User: What stands out at this site on 8-oxo-dGTP diphosphatase from Bacteroidota?

Expert: A leucine in one of the target's loops, which all three binding loops of the starting nanobody touch. The structures and binding effects here, however plausible, are computed rather than measured.

User: These are the sequences, with the nanobody numbered sequentially.

Target: MKTIKVVCGIIRNGDKIFIARRRKEKSLGGFWEFPGGKLEDGEDPKDALERELQEELSMEVVVEDYFMTNIHKYSTFTIELIAYHCNFISAAGSSTDHDKSEWIIPSKLSEFNLAPADISIALKFIEVSWGR

Starting nanobody: QVQLVESGGGLVQAGGSLRLSCAASGSIFEYAPTGWYRQAPGKQRELVATIAAGGITDYADSVKGRFTISRDNAKNTVYLQMNSLKPEDTAVYYCRHREDFYGDKRDYWGQGTQVTVSS

Backbone model:
Amino acid sequence: MKTIKVVCGIIRNGDKIFIARRRKEKSLGGFWEFPGGKLEDGEDPKDALERELQEELSMEVVVEDYFMTNIHKYSTFTIELIAYHCNFISAAGSSTDHDKSEWIIPSKLSEFNLAPADISIALKFIEVSWGR
Amino acid sequence: QVQLVESGGGLVQAGGSLRLSCAASGSIFEYAPTGWYRQAPGKQRELVATIAAGGITDYADSVKGRFTISRDNAKNTVYLQMNSLKPEDTAVYYCRHREDFYGDKRDYWGQGTQVTVSS
């Protein structure tokens, strides 16, 4: 079974974080996720995340510390989902892969239908945010 | 190689019903959309119904209220229940499964199944 490496951002703007819903015609369509993209061979993960957020969302961020990696097995591949903290700077457009987005307080993550691979990241983020 | 196999087509009188099945003959990504398209003689292929990963369905206006798309993930099969059939529904019906995961694209089509609705 193939493994796909994906970087994603927990993008913060003040007390809120960004989540986006994948377009229904895409894989995982209708699910919410921490946005990001495929990590290419030899690519630095932080550079990949900056690139993907700019390409997909026209979003500028500062990629900060590593948060966690979730390894999730789907039927035809395994995803290695590598999450980084990000600070939001600006955004200027629509998403190629998403049809909806929200800025939410972290405790609200449990109210969203997250992609299966993103659930563990969200749960851990809520846990560490709650204990602070 | 994944193949999509449609079944359930045939000849039916107007007002009748048919249920089409689309079975995958290999592993497909279960969180990707599947849909039904149809092509009548001399016309362009048109979208009939889709079912997305989260169970969200969409229908062409011409079939709303008459057709229902559904998915059985355990059987790796998508169905199209067609009720109150009209002669205008006569077409070859095609199943399409499209995977688009961070630019990794797969686009599968079935060979089609004929539906003929007589008046």

How do they meet?

Expert: That leucine, target L28, is surrounded by binder F29 and Y31 from CDR1, A53 from CDR2 and F101 from CDR3. Nearby, binder D58 and D100 form salt bridges with target K24 and K26. Each mutant is built on the incumbent, the best design so far, and compared with it.

User: Does P33I leave binding unchanged?

Expert: No, predicted binding goes down. Binder P33 in CDR1 rests against target E25. Isoleucine keeps that contact and adds target K26, so the contacts don't explain the drop. Proline's rigidity may help shape the loop.

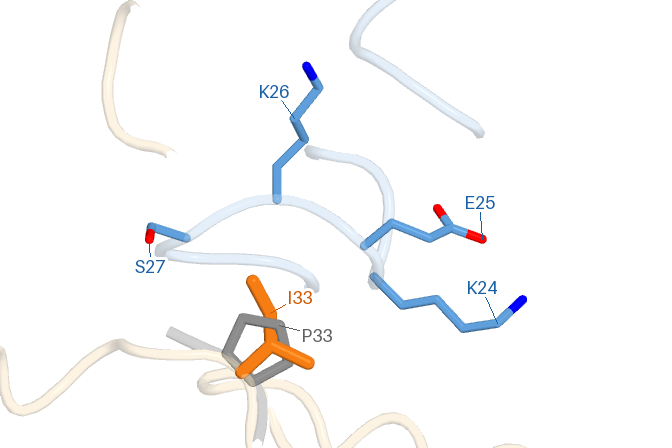
P33I near target E25 and K26, with the old side chain gray, the new one orange and target residues blue. Each close-up shows one of several predicted models, with close polar atoms joined by dashes; only those that persist from model to model count as bonds in the text.

User: How is binding affected by I28F, P33F and D100G?

Expert: Very negatively, in the prediction. No reliable binding arrangement emerges. The incumbent's I28 backbone hydrogen-bonds to target S75, its P33 touches target E25, and its D100 grips target K26 and S27. Added bulk in CDR1 or a looser CDR3 could each be responsible.

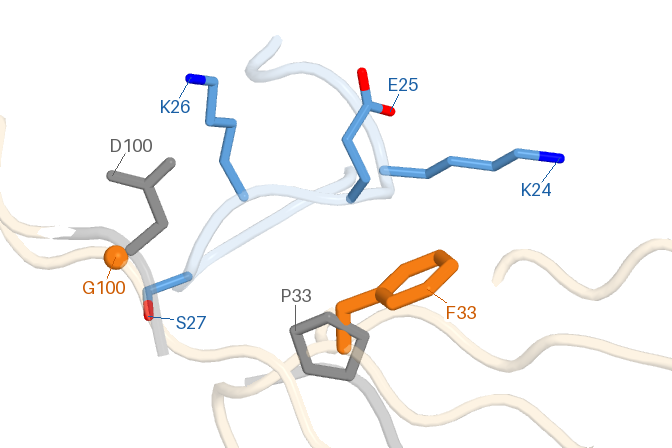
D100G and P33F with target K24 through S27.

User: Where does the D100W mutant stand relative to the incumbent?

Expert: Behind it in predicted binding. Tryptophan keeps the hydrogen bonds to target S27 but trades the salt bridge with target K26 for packing against that lysine and target E25. A large aromatic ring may sit poorly beside these charged residues.

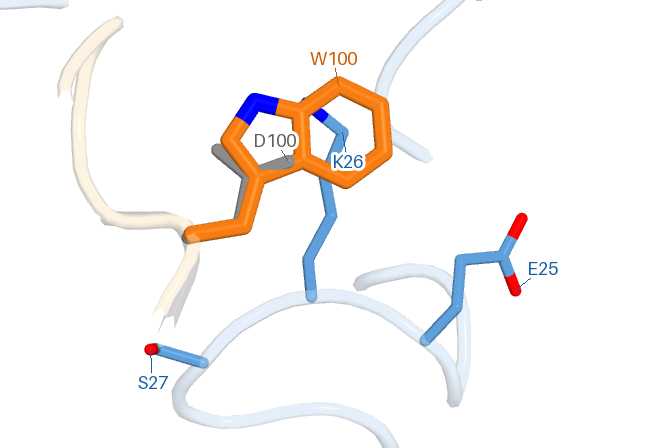
D100W with target E25, K26 and S27.

User: Could D100H, F101I and D104Y strengthen binding?

Expert: No, they likely weaken it greatly, and the model finds no dependable complex. All three lie in CDR3. Together they remove the acid paired with target K26, the ring lying against target I4, S27, L28 and F77, and an acid grazing target I4 and K38. Their effects can't be separated.

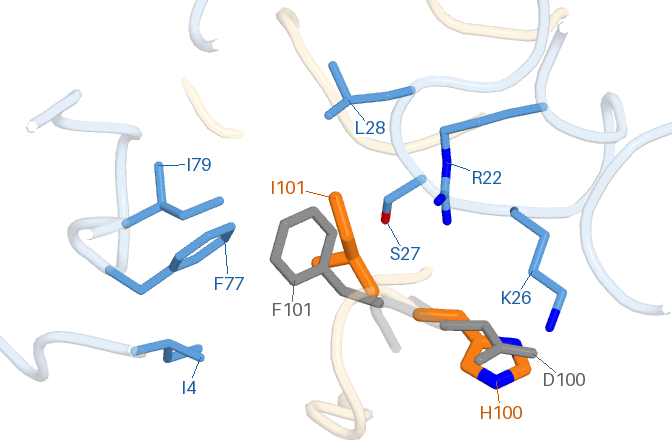
F101I and D100H with target I4, K26, S27, L28 and F77.

User: Is the combination of S27Q, G54A and Y102E an upgrade?

Expert: Yes, a predicted upgrade, and it becomes the incumbent. Binder G54 in CDR2 only skims the target, whereas A54 forms a backbone hydrogen bond with target G29 and nestles against target G30 and F31.

Binder Y102 lies against target V6 and G37. Glutamate there instead touches target G37 and K38 and forms a salt bridge with target R22, though it comes near the like charges of target E52 and E56. Binder position 27 stays peripheral, near target T76. The new bonds are plausible contributors, but no single mutation can take the credit.

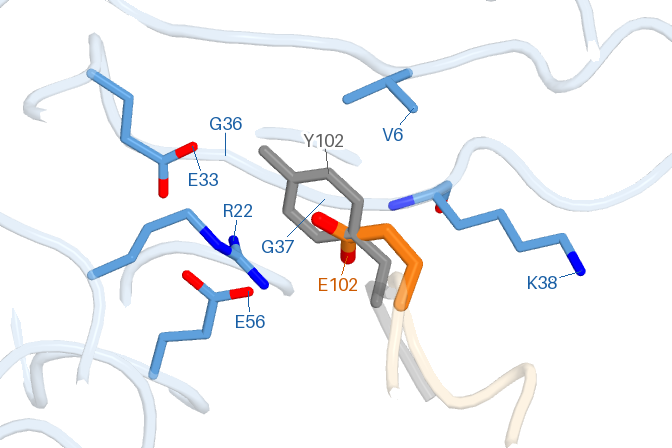
Y102E with target V6, R22, G37, K38 and E56.

User: Does D100N leave binding unchanged?

Expert: Yes, predicted binding is about the same, so the incumbent keeps D100. Asparagine loses the salt bridge with target K26 but preserves the hydrogen bonds to target S27. The charge therefore seems dispensable, which points to size or shape as tryptophan's problem.

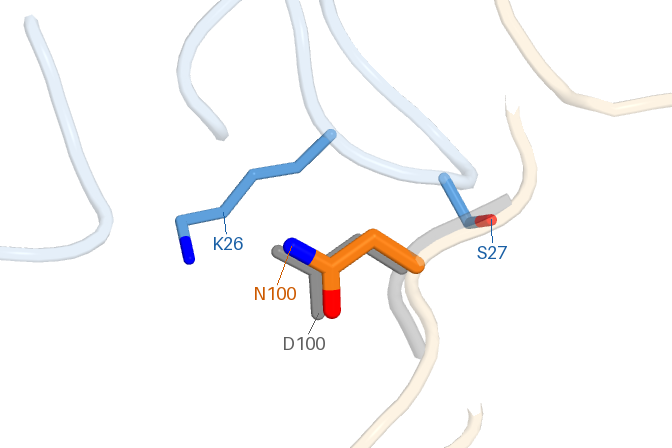
D100N with target K26 and S27.

User: What does A54P do to binding?

Expert: It lowers predicted binding. Proline has no backbone NH and restricts the loop's shape, which may be why the bond to target G29 and the packing on target G30 and F31 disappear. Neighboring binder A52 and A53 also lose contacts, suggesting that CDR2 shifts.

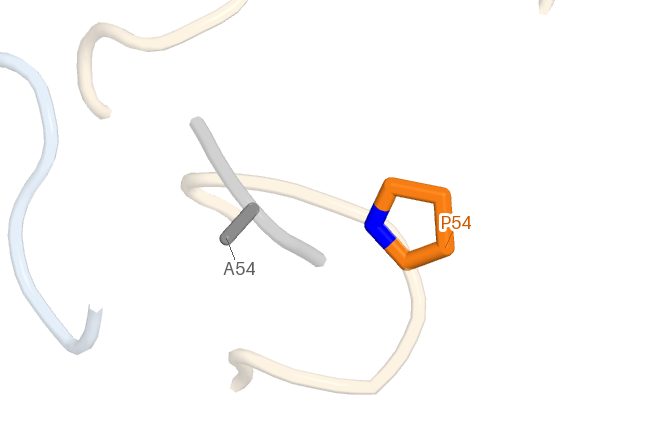
A54P, with the old binder laid onto the new pose and no target residue near enough to draw.

User: Where does a mutant with A53T, I56K and D100E stand?

Expert: Far behind the incumbent, as modelled. Binder I56 in CDR2 leans on target K24, so lysine there brings two positive charges together. Binder T53 hydrogen-bonds to the backbone of target L28 but gives up alanine's backbone bond with target G29, while binder E100 retains the salt bridge. Repulsion is a reasonable suspect, though it isn't isolated.

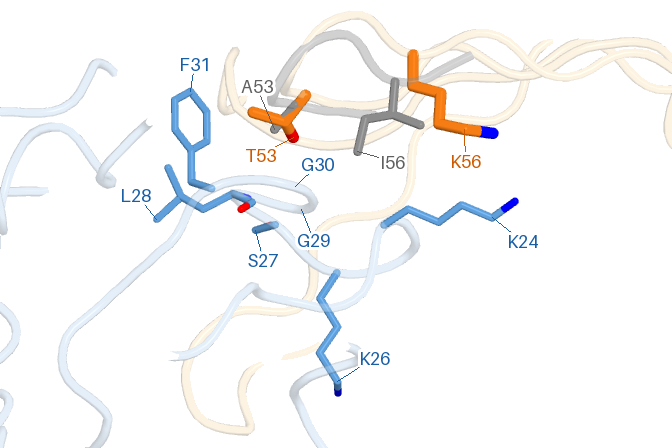
A53T and I56K with target K24, L28, G29 and F31.

User: Could Q27S, A54R and E102Y boost binding?

Expert: No, they are expected to reduce it. Binder position 27 again makes only glancing contact. Binder R54 reaches target F31 and N113 but loses the backbone bond with target G29. Binder Y102 packs along target V6 and G36 to K38 and hydrogen-bonds to target E33, giving up the salt bridge with target R22. Either lost bond could matter.

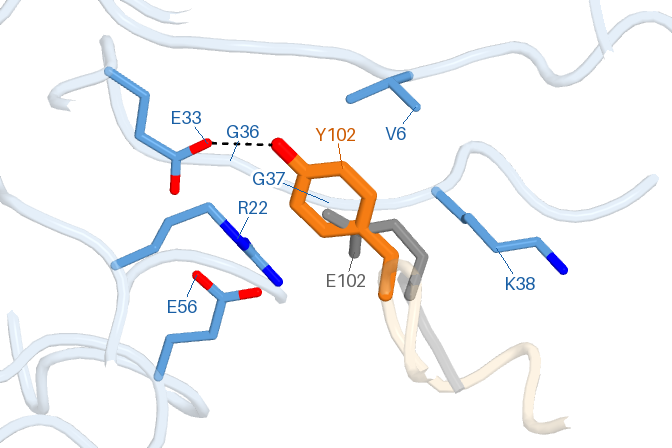
E102Y with target V6, R22, E33 and G36 through K38.

User: Are I28H, F101I and D104R an upgrade together?

Expert: No, they are a large predicted downgrade. Binder F101 spans target I4, V6, S27, L28 and F77, while isoleucine reaches only the last. Binder R104 turns a salt bridge with target K2 into a like-charge encounter, and binder H28 loses the backbone bond to target S75. Binder F29 also sheds most of its packing, so the damage appears widespread.

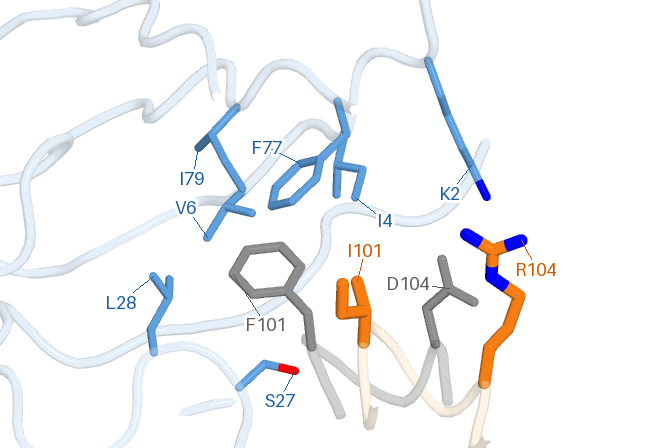
F101I and D104R with target K2, I4, L28 and F77.

User: Do E30Y, P33H and A53P leave binding unchanged?

Expert: No, computed binding falls sharply. Binder Y30 merely rests against target S75, where glutamate makes a hydrogen bond. Binder H33 still touches target E25. Binder P53 keeps its packing on target L28, G29 and F31 but loses the backbone bond with the glycine. This mutant alone can't apportion the loss.

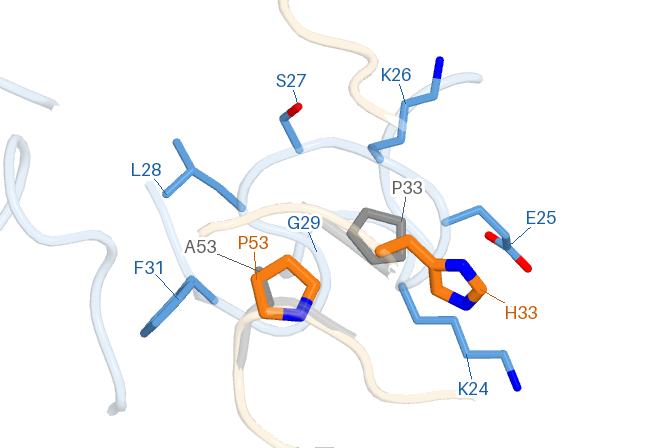
A53P and P33H with target E25, L28, G29 and F31.

User: How is binding affected by I28Y, A32Q and A54H?

Expert: It is predicted to suffer badly, with no trustworthy pose. All three enlarge side chains: binder I28 near target S75, binder A32 beside target S27, and binder A54 against target G29 to F31. Crowding is possible, but there are no new contacts to confirm it.

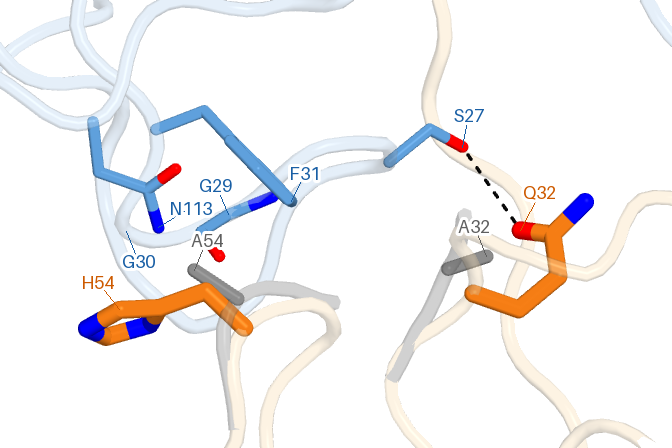
A54H and A32Q with target S27, G29, G30 and F31.

User: Where do A53V, F101Y and D104N put the binder?

Expert: Far behind the incumbent in the prediction. Binder V53 touches only target F31, and both backbone bonds from CDR2 to target G29 vanish, perhaps because the branched side chain holds the loop away. Binder Y101 trades target I4 and V6 for R22 and I79, and binder N104 loses the salt bridge with target K2. Any of these could contribute.

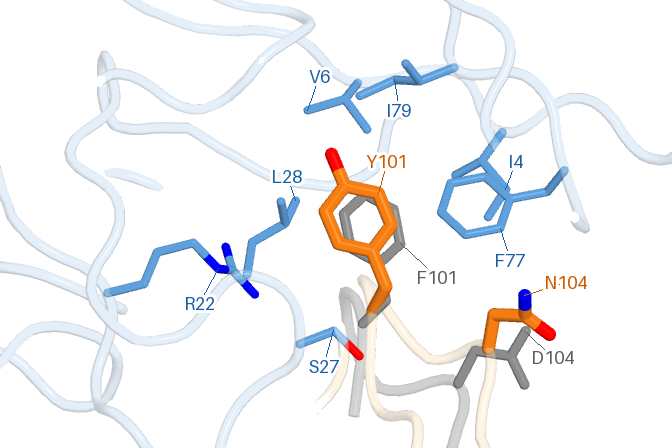
F101Y and D104N with target I4, V6, R22, F77 and I79.

User: Could F29Y, Y31A and D104Y improve binding?

Expert: No, a steep decline is predicted. Binder F29 sits against target S27, L28, Y74 and F77, but tyrosine makes no lasting contact. Binder A31 keeps the backbone bond with target L28 yet loses the packing on target L28, F31 and P116. Binder Y104 swaps its salt bridge for packing. Much of CDR1's hydrophobic contact is gone, which probably matters.

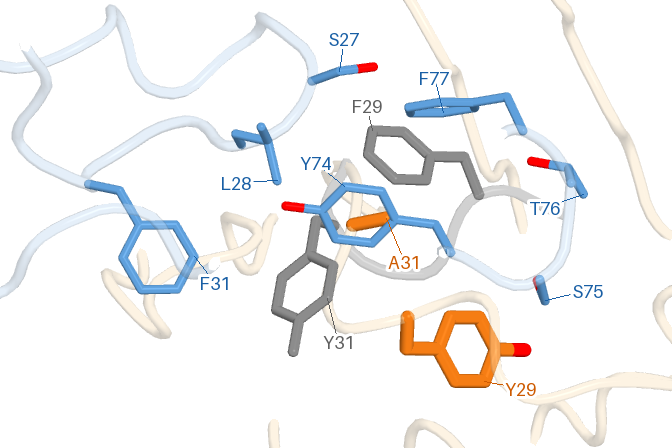
Y31A and F29Y with target L28, F31, Y74 and F77.

User: Is A53P alone an upgrade?

Expert: No, it is a sideways move in predicted binding, and A53 stays. The compact proline still fits against target L28, G29 and F31, so losing this position's backbone bond seems tolerable. The earlier triple mutant's decline thus probably involves E30Y, P33H or an interplay among the mutations.

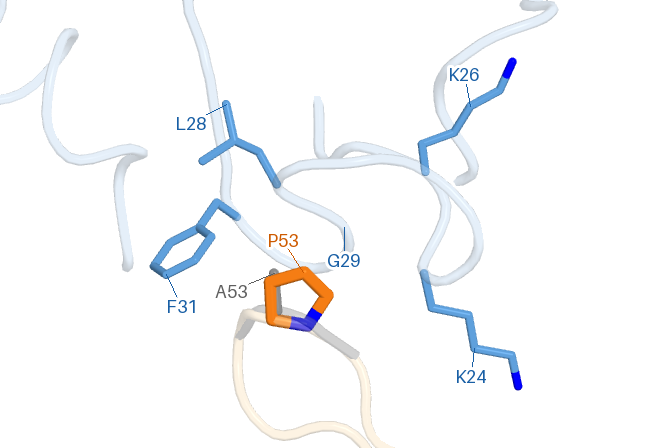
A53P with target L28, G29 and F31.

User: Does A32P leave binding unchanged?

Expert: No, modelled binding goes down. Binder A32 only brushes target S27, and proline makes no stable contact, while binder E30 gains contacts with target Y74 and S75. Those changes hardly explain the drop; proline may distort the CDR1 backbone.

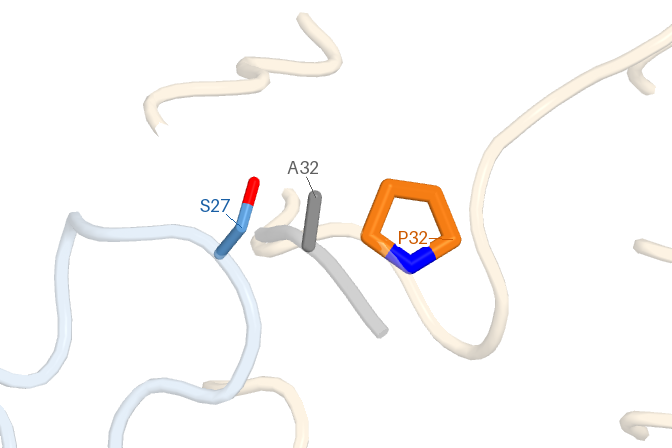
A32P with target S27.

User: How is binding affected by Y31M?

Expert: Positively, by prediction, and this mutant becomes the incumbent. Methionine keeps tyrosine's backbone bond with target L28 and its packing against target L28, F31, Y74 and P116. Binder A32 also settles against target S27, but it does so in several weaker mutants too. The contacts don't explain the gain; a flexible nonpolar chain may simply fit this hydrophobic patch better.

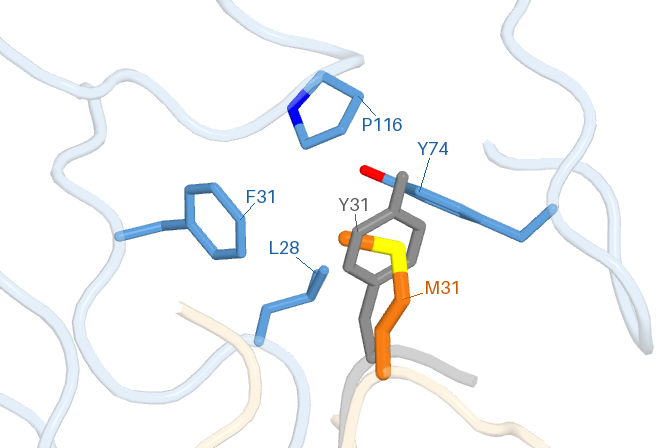
Y31M with target L28, F31, Y74 and P116.

User: Where does the A54V mutant stand?

Expert: Behind the incumbent in computed binding. Valine keeps alanine's backbone bond with target G29 and its packing on target G30 and F31, so no lost contact accounts for this. Its branching may be awkward so close to the target's backbone.

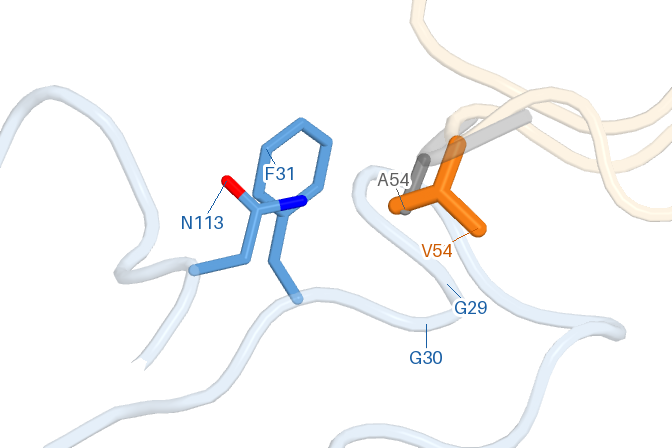
A54V with target G29, G30 and F31.

User: Which design comes out best overall?

Expert: The one carrying S27Q, Y31M, G54A and Y102E, which has a confidently modelled interface and is predicted to bind far better than the start.

Final nanobody: QVQLVESGGGLVQAGGSLRLSCAASGQIFEMAPTGWYRQAPGKQRELVATIAAAGITDYADSVKGRFTISRDNAKNTVYLQMNSLKPEDTAVYYCRHREDFEGDKRDYWGQGTQVTVSS

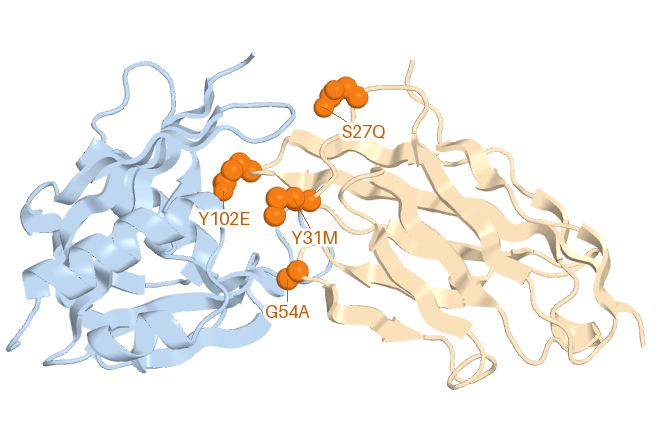
The whole final complex, with the target pale blue, the binder pale orange and side chains that differ from the start as orange spheres.

User: What does this target want from a binder?

Expert: The predictions favor hydrophobic cover for target L28 and the nearby F31, Y74 and F77, supplied by phenylalanines at binder 29 and 101 and methionine at 31. They favor compact residues at binder 53 and 54, against target G29 to F31: alanine or proline at 53, alanine at 54. Binder 100 suits aspartate or asparagine, with its backbone bonded to target S27. Acids at binder 58 and 102 complement target K24 and R22, although neither is tested alone.

The predictions argue against proline at binder 32 or 54, valine at 54, tryptophan at 100 and replacing P33. Less certainly, since the evidence comes from combined mutations, they discourage altering either phenylalanine or placing positive charges at binder 56 and 104, opposite the target's lysines.